Side-chain replacements in a nanobody against an ABM domain-containing protein

The target is an ABM domain-containing protein from Geodermatophilus sabuli: MIIVAGTLTVAPEDREAYLDGCRAVVEQARAAPGCLEFAIGPDLVEDGRITVLERWRGRAELEAFRGSGPDDAQTAVLLAADVTEYDVVRAHDGPPLALPPSIGSPAASALLGKGVRDLRDVAALTERELLSWHGVGPKAVTRLREALAEAGLTFAG

The starting nanobody, numbered sequentially along its chain: QVQLQESGGGLVQAGGSLRLSCAASEHIDGIFADGWFRQAPGKEREFVAAIVRGSGNTYYADSVKGRFTISRDNAKRTQYLQMSSLKPEDTAVYYCAAIGPFPPTRSGGGLNYWGQGTQVTVSS

Backbone model:
């Protein structure tokens, strides 16, 4: 999943015209294959500021909609643009599911060093994979299995 | 199909004036501004002027400020570029454009419309 998000800035007196021009683009985007969200709107506080949020199923769908590269015509009439593409690595709904302190410092450090911060991250790993990590022993894996089960999760198959 | 057609180009002596016109064959939805770009031989296309639909705000490249004026007649779907105090450096193919609002950060590219170009030659 790809998120495209940020802001555009136009002269305050141009914002209404800019947003009116966006209607057709938003309708086309929302009808495009793989578009999950496409929103453009005025900022509540800054009169020339516009907020952009897009969600796309994948890069192929985003690139199929986007067409050829940047157009210098559009750049000439904007005061600023600060829009970034984000590759979504993982999305977790709800509050964090913390790693149990009972796994000990060596295992906690090994997990954090691999970017594993949440039990849902642990659920994407196999026990064999975890045991291969320096600092992660059978006792730590047993504690993680117990914590996963309490959260209604299991290790990957 | 929507077409943009430029007219009014030609040969003029330095210090002279020309008025370029650009007419759309039909109404175009999803346009923020109308504008002019130019491309001299061996150079990249560069921005010249734009006028925002609705507000009527105008934007100019530094190289043409005070010499060129952009305007639009909405009823005729026609935009104009009045060029005065022309210099040999203004020699280029001039393209009109209907400019979509989409940002250069790759969201919604391909929504602009371009004319075929008209030659402006300024002799010294």
């Amino acid at each position: 999943m790809i998120i495209v998000a940020g802001t555009l800035t136009v002269a305050p007196e141009d914002r209404e015209a800019y947003l009116d021009g966006c209607r057709a683009v938003v309708e086309q985007a929302r009808a495009a294959p793989g578009c999950l969200e496409f929103a453009i709107g005025p900022d509540l506080v800054e009169d020339g500021r516009i907020t952009v949020l897009e969600r796309w199923r994948g890069r192929a769908e985003l690139e199929a909609f986007r067409g050829s590269g940047p157009d210098d015509a559009q750049t000439a009439v904007l005061l600023a643009a600060d829009v970034t593409e984000y590759d979504v690595v993982r999305a977790h709904d709800g509050p964090p599911l913390a790693l149990p302190p009972s796994i000990g410092s060596p295992a906690a450090s090994a997990l954090l060093g691999k970017g594993v911060r949440d039990l849902r991250d642990v659920a994407a790993l196999t026990e064999r994979e975890l045991l291969s990590w320096h600092g992660v022993g059978p006792k730590a894996v047993t504690r993680l299995r117990e914590a996963l089960a309490e959260a209604g999760l299991t290790f990957a198959g | 199909q929507v077409q943009l057609q430029e007219s009014g180009g030609g040969l003029v002596q330095a210090g002279g004036s020309l008025r370029l016109s650009c007419a759309a064959s039909e109404h175009i939805d999803g346009i923020f501004a109308d504008g002019w770009f130019r491309q001299a031989p061996g150079k990249e296309r560069e921005f010249v002027a734009a006028i925002v639909r609705g507000s009527g705000n105008t934007y100019y490249a530094d190289s043409v400020k005070g010499r060129f004026t952009i305007s639009r007649d909405n009823a005729k779907r026609t935009q104009y570029l009045q060029m005065s105090s022309l210099k040999p450096e203004d020699t280029a193919v001039y393209y009109c454009a209907a400019i979509g609002p989409f940002p250069p950060t790759r969201s919604g590219g391909g929504l602009n419309y371009w004319g075929q170009g008209t030659q402006v030659t300024v002799s010294s």

All structures and effects described here come from computation and were not measured by experiment.

What happens when glycine 30, in the nanobody's CDR1, is changed to alanine?

Prediction: The replacement is predicted to be neutral. Either residue only grazes the target's Gly21, and although some CDR3 contacts rearrange, the added methyl group finds no real partner. The starting design is kept.

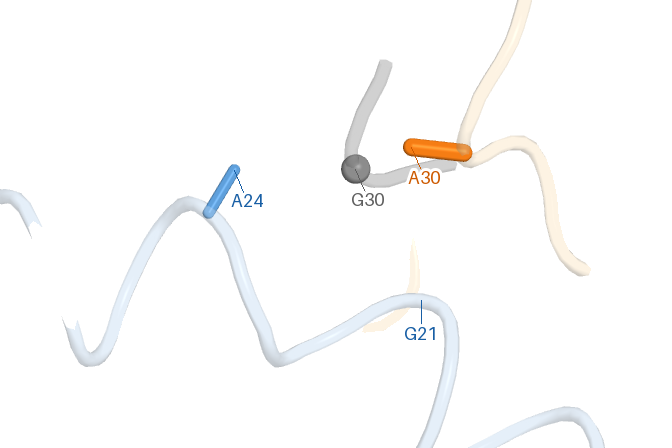
Glycine 30 to alanine near the target's Gly21 and Ala24, with the old side chain gray, the new one orange and target residues blue. In every panel, a dashed line is a polar contact in that particular model; the text goes by what most predictions agree on, which may be fewer bonds.

How does a variant with CDR1 isoleucine 31 changed to serine fare?

Prediction: This one is predicted to be beneficial and becomes the best design so far. Serine, like isoleucine, hardly reaches the target's Gly21, so local contacts do not explain the gain. The effect may be indirect: the nanobody's Phe47 picks up target Ala73 and its Val52 picks up target Val77, while a few other contacts lapse.

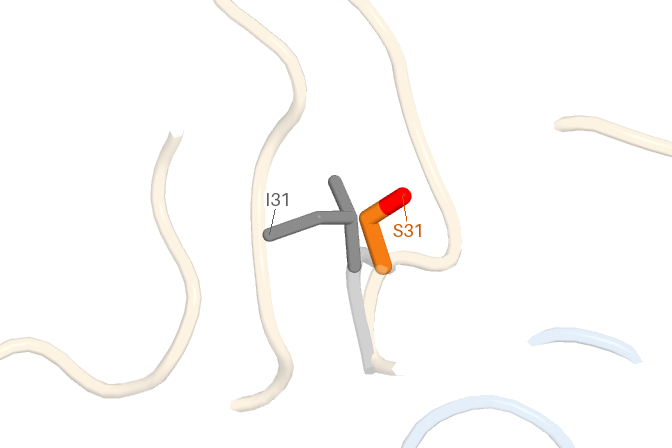
Isoleucine 31 to serine, with no target residue close enough to be drawn.

With Ser31 in place, what follows from changing CDR1 phenylalanine 32 to methionine?

Prediction: A deleterious effect is predicted, so Phe32 stays. Its ring rests against the target's Tyr18 and Val77. Methionine keeps both and adds Ala17, which suggests that a flexible chain fits this hydrophobic patch less well than a flat, rigid ring.

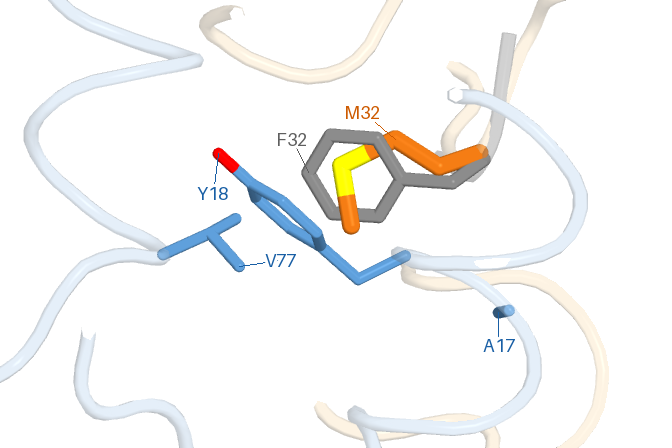
Phenylalanine 32 to methionine beside the target's Ala17, Tyr18 and Val77.

What is the effect of changing CDR2 tyrosine 59 to valine?

Prediction: The variant is set aside, as the change is predicted to be deleterious. Tyrosine donates a hydrogen bond to the target's Asp14 and leans on its Val77. The much shorter valine does neither and merely brushes target Ala76.

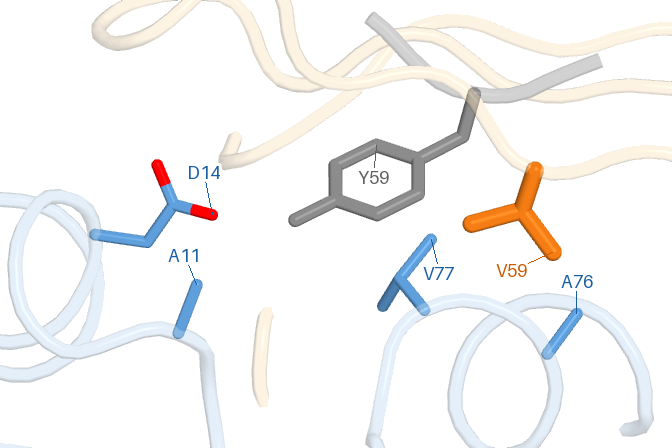
Tyrosine 59 to valine, with the target's Ala11, Asp14, Ala76 and Val77.

Suppose CDR2 asparagine 57 is changed to glutamate?

Prediction: This is predicted to be strongly deleterious, and Asn57 is retained. Asparagine lies against the target's Asp14 and hydrogen-bonds to it, whereas the variant cannot be placed reliably on the target. Glutamate probably suffers from having no donor group and bringing negative charge toward target Glu13 and Asp14.

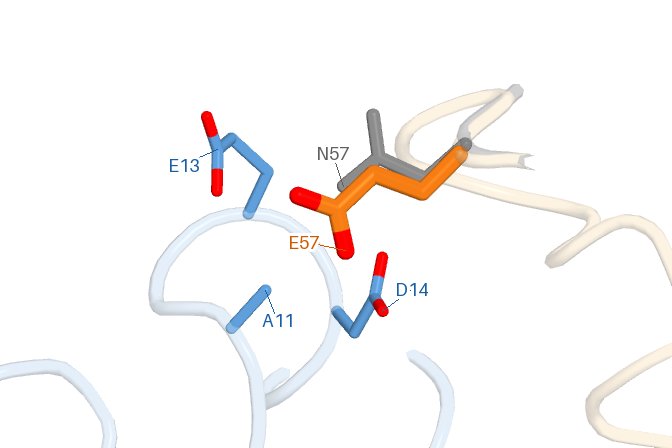
Asparagine 57 to glutamate, laid onto the earlier design's pose near the target's Ala11, Glu13 and Asp14.

What about changing CDR1 phenylalanine 32 to asparagine?

Prediction: The predicted effect is strongly deleterious, and phenylalanine again stays. Asparagine touches the target's Ala17 and Tyr18 but loses Val77. A short polar amide is likely a poor substitute for a ring on this largely nonpolar surface.

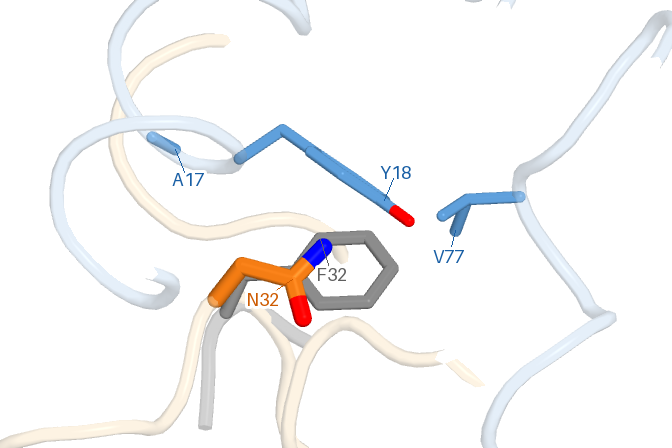
Phenylalanine 32 to asparagine, with the target's Ala17, Tyr18 and Val77.

How does the design respond to changing CDR2 tyrosine 59 to phenylalanine?

Prediction: Removing the hydroxyl is predicted to be deleterious, so Tyr59 remains. The ring still meets the target's Val77, but the hydrogen bond to its Asp14 is gone. Valine lost that bond too, pointing to the hydroxyl as an important part of this side chain.

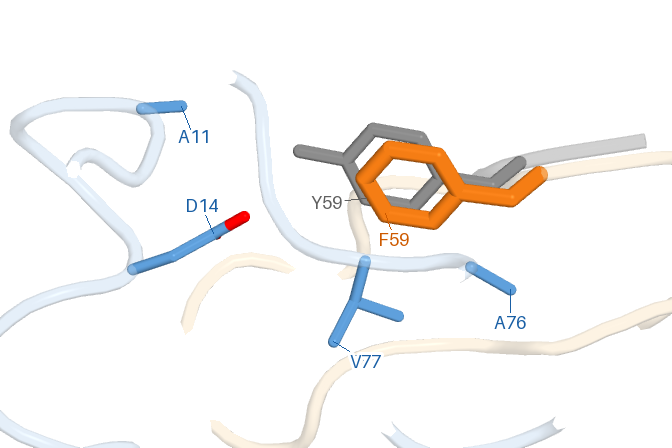
Tyrosine 59 to phenylalanine, with the target's Ala11, Asp14, Ala76 and Val77.

What results from changing threonine 105, in CDR3, to glutamate?

Prediction: The outcome is predicted to be neutral, and Thr105 is kept. Threonine sits against the target's Arg66, while glutamate only skims it and forms no salt bridge despite the opposite charge. Elsewhere, small gains come alongside a small loss.

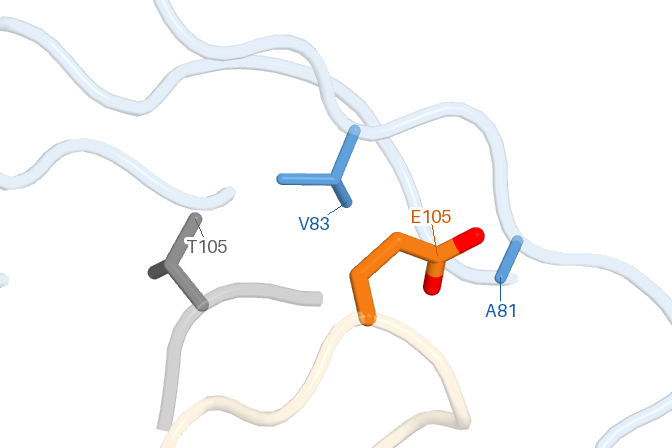
Threonine 105 to glutamate near the target's Ala81 and Val83, with the old binder laid onto the new pose.

What if the nanobody's valine 52, in CDR2, is changed to glutamate?

Prediction: A strongly deleterious effect is predicted, and the valine stays. It nestles against the target's Asp14 and Val77, but with glutamate no dependable binding arrangement emerges. A carboxylate here would presumably be repelled by the aspartate and poorly matched to the nonpolar Val77.

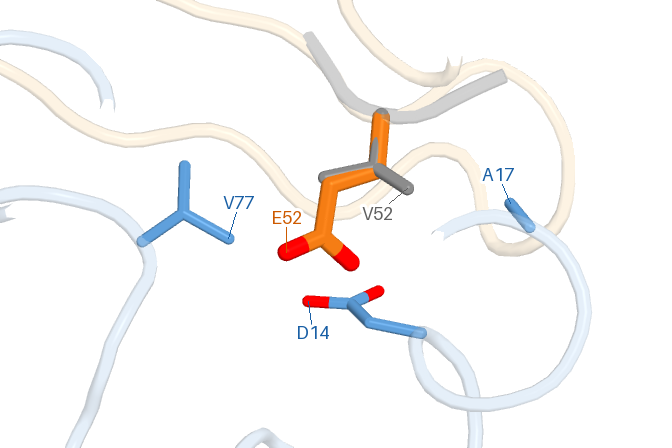
Valine 52 to glutamate, laid onto the earlier design's pose beside the target's Asp14, Ala17 and Val77.

How does changing CDR3 glycine 108 to glutamate turn out?

Prediction: It is predicted to be neutral and is not carried forward. Glycine lightly touches the target loop of Arg66, Gly67 and Ser68, and glutamate makes no lasting contact. The charge is probably tolerated because it can stay in solvent.

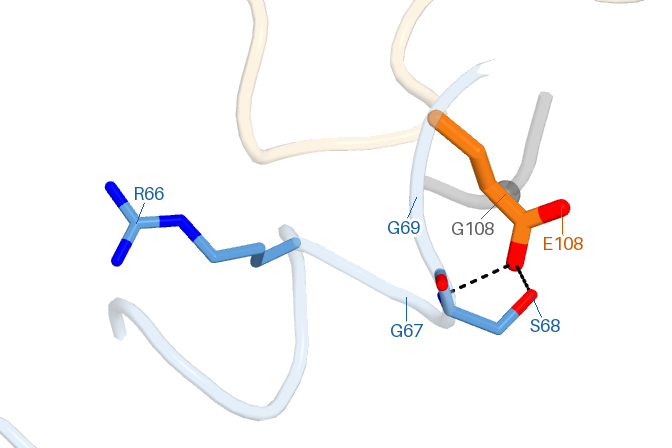
Glycine 108 to glutamate near the target's Arg66, Gly67, Ser68 and Gly69.

What comes of changing CDR2 arginine 53 to tryptophan?

Prediction: Tryptophan is predicted to be beneficial, and this variant, which also carries Ser31, becomes the best design so far. Both side chains make only glancing contact with the target's Ala17, and nothing else is gained or lost. The contacts leave the improvement unexplained.

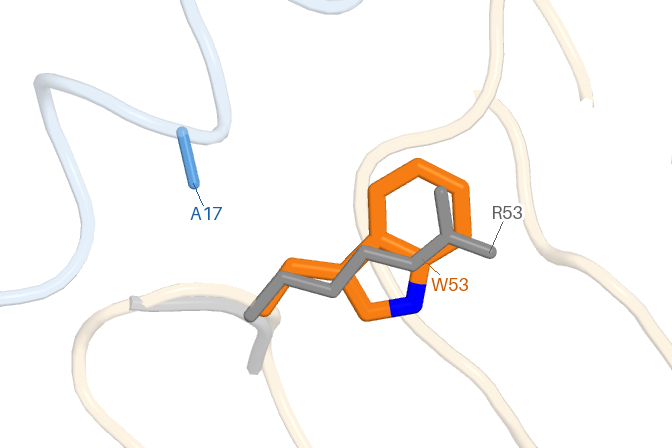
Arginine 53 to tryptophan near the target's Ala17.

With Ser31 and Trp53 present, what does changing CDR3 proline 103 to valine do?

Prediction: The replacement is predicted to be beneficial, giving a new best design so far. Proline scarcely reaches the target's Ile40, whereas valine settles among its Cys22, Val25, Phe38 and Ile40. The nanobody's Pro104 also gains target Leu8, its Arg106 gains target Phe65, and its Thr105 forms a backbone-to-backbone hydrogen bond with target Gly67. The branched side chain appears to fill a hydrophobic pocket, and losing proline's constraint may help the loop adjust.

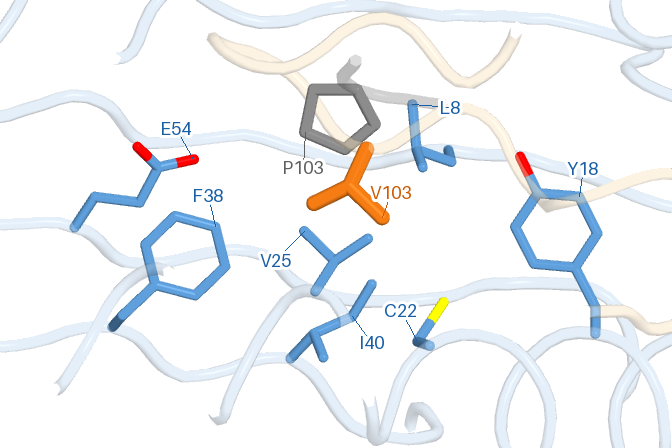
Proline 103 to valine among the target's Leu8, Tyr18, Cys22, Val25, Phe38, Ile40 and Glu54.

In the design that now includes Val103, what is the effect of changing CDR1 phenylalanine 32 to glutamine?

Prediction: Glutamine is predicted to be deleterious and is not adopted. Phenylalanine here covers the target's Ala17, Tyr18 and Val77; glutamine gives up Val77, and the nanobody's Phe102 loses target Gly69. Together with methionine and asparagine, this suggests that the site prefers an aromatic ring.

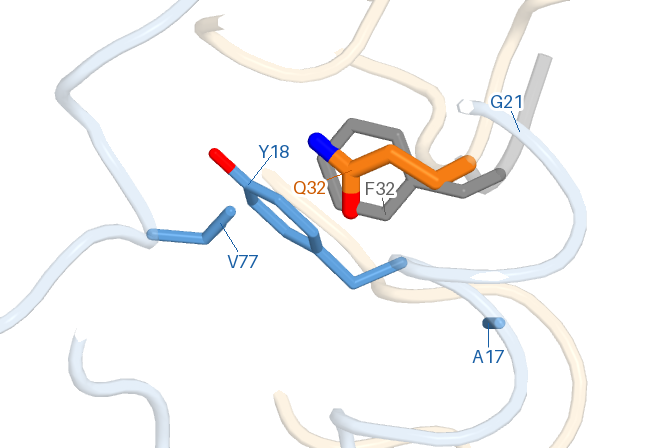
Phenylalanine 32 to glutamine, with the target's Ala17, Tyr18, Gly21 and Val77.

What happens on changing CDR3 glycine 109 to alanine?

Prediction: A neutral effect is predicted, so Gly109 stays. Glycine grazes the target's Asp71 and Gln74, and alanine only Asp71. The position seems too peripheral for a methyl group to matter.

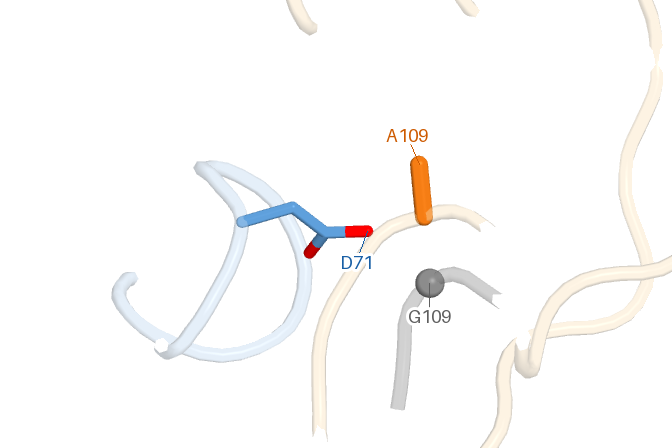
Glycine 109 to alanine near the target's Asp71.

How does a variant with CDR2 serine 55 changed to threonine fare?

Prediction: The change is predicted to be deleterious, and Ser55 is kept. Both residues lie against the target's Glu13 and hydrogen-bond to its Asp14, and the variant even gains contacts elsewhere. The contacts do not account for the loss, though the extra methyl group might strain the loop.

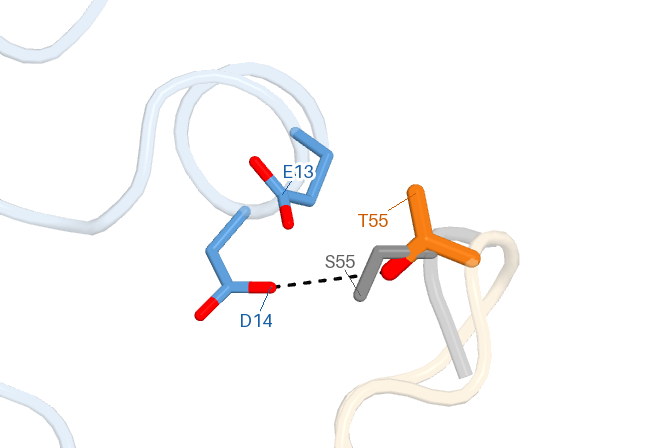
Serine 55 to threonine beside the target's Glu13 and Asp14.

The best design overall combines isoleucine 31 to serine, arginine 53 to tryptophan and proline 103 to valine. It is predicted to be far better than the start, with a confidently modelled interface. Its sequence is: QVQLQESGGGLVQAGGSLRLSCAASEHIDGSFADGWFRQAPGKEREFVAAIVWGSGNTYYADSVKGRFTISRDNAKRTQYLQMSSLKPEDTAVYYCAAIGPFVPTRSGGGLNYWGQGTQVTVSS

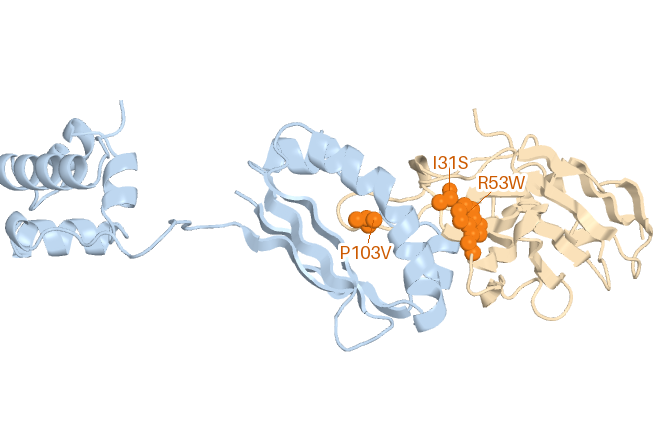
The final complex, with the target pale blue, the nanobody pale orange and the side chains that differ from the start as orange spheres.

For this target, the predictions favor neutral hydrogen-bond donors around its Asp14, supplied by the nanobody's Ser55, Asn57 and Tyr59. They favor an aromatic ring at nanobody position 32 against target Ala17, Tyr18 and Val77, with the nanobody's small, nonpolar Val52 nearby. In CDR3, they favor a branched hydrophobic side chain at 103 for the pocket of target Cys22, Val25, Phe38 and Ile40. The neighboring Pro101, Phe102 and Pro104 add extensive packing in the model, and framework Phe37 and Phe47 cover target Ala73, although none of these was varied. Serine at 31 and tryptophan at 53 are also favored, for less clear reasons.

The predictions argue against glutamate at nanobody positions 52 and 57, close to the target's Asp14, and against giving up the ring at 32, losing the hydroxyl at 59 or adding a branch at 55. The replacements tried at 30, 105, 108 and 109 make little predicted difference.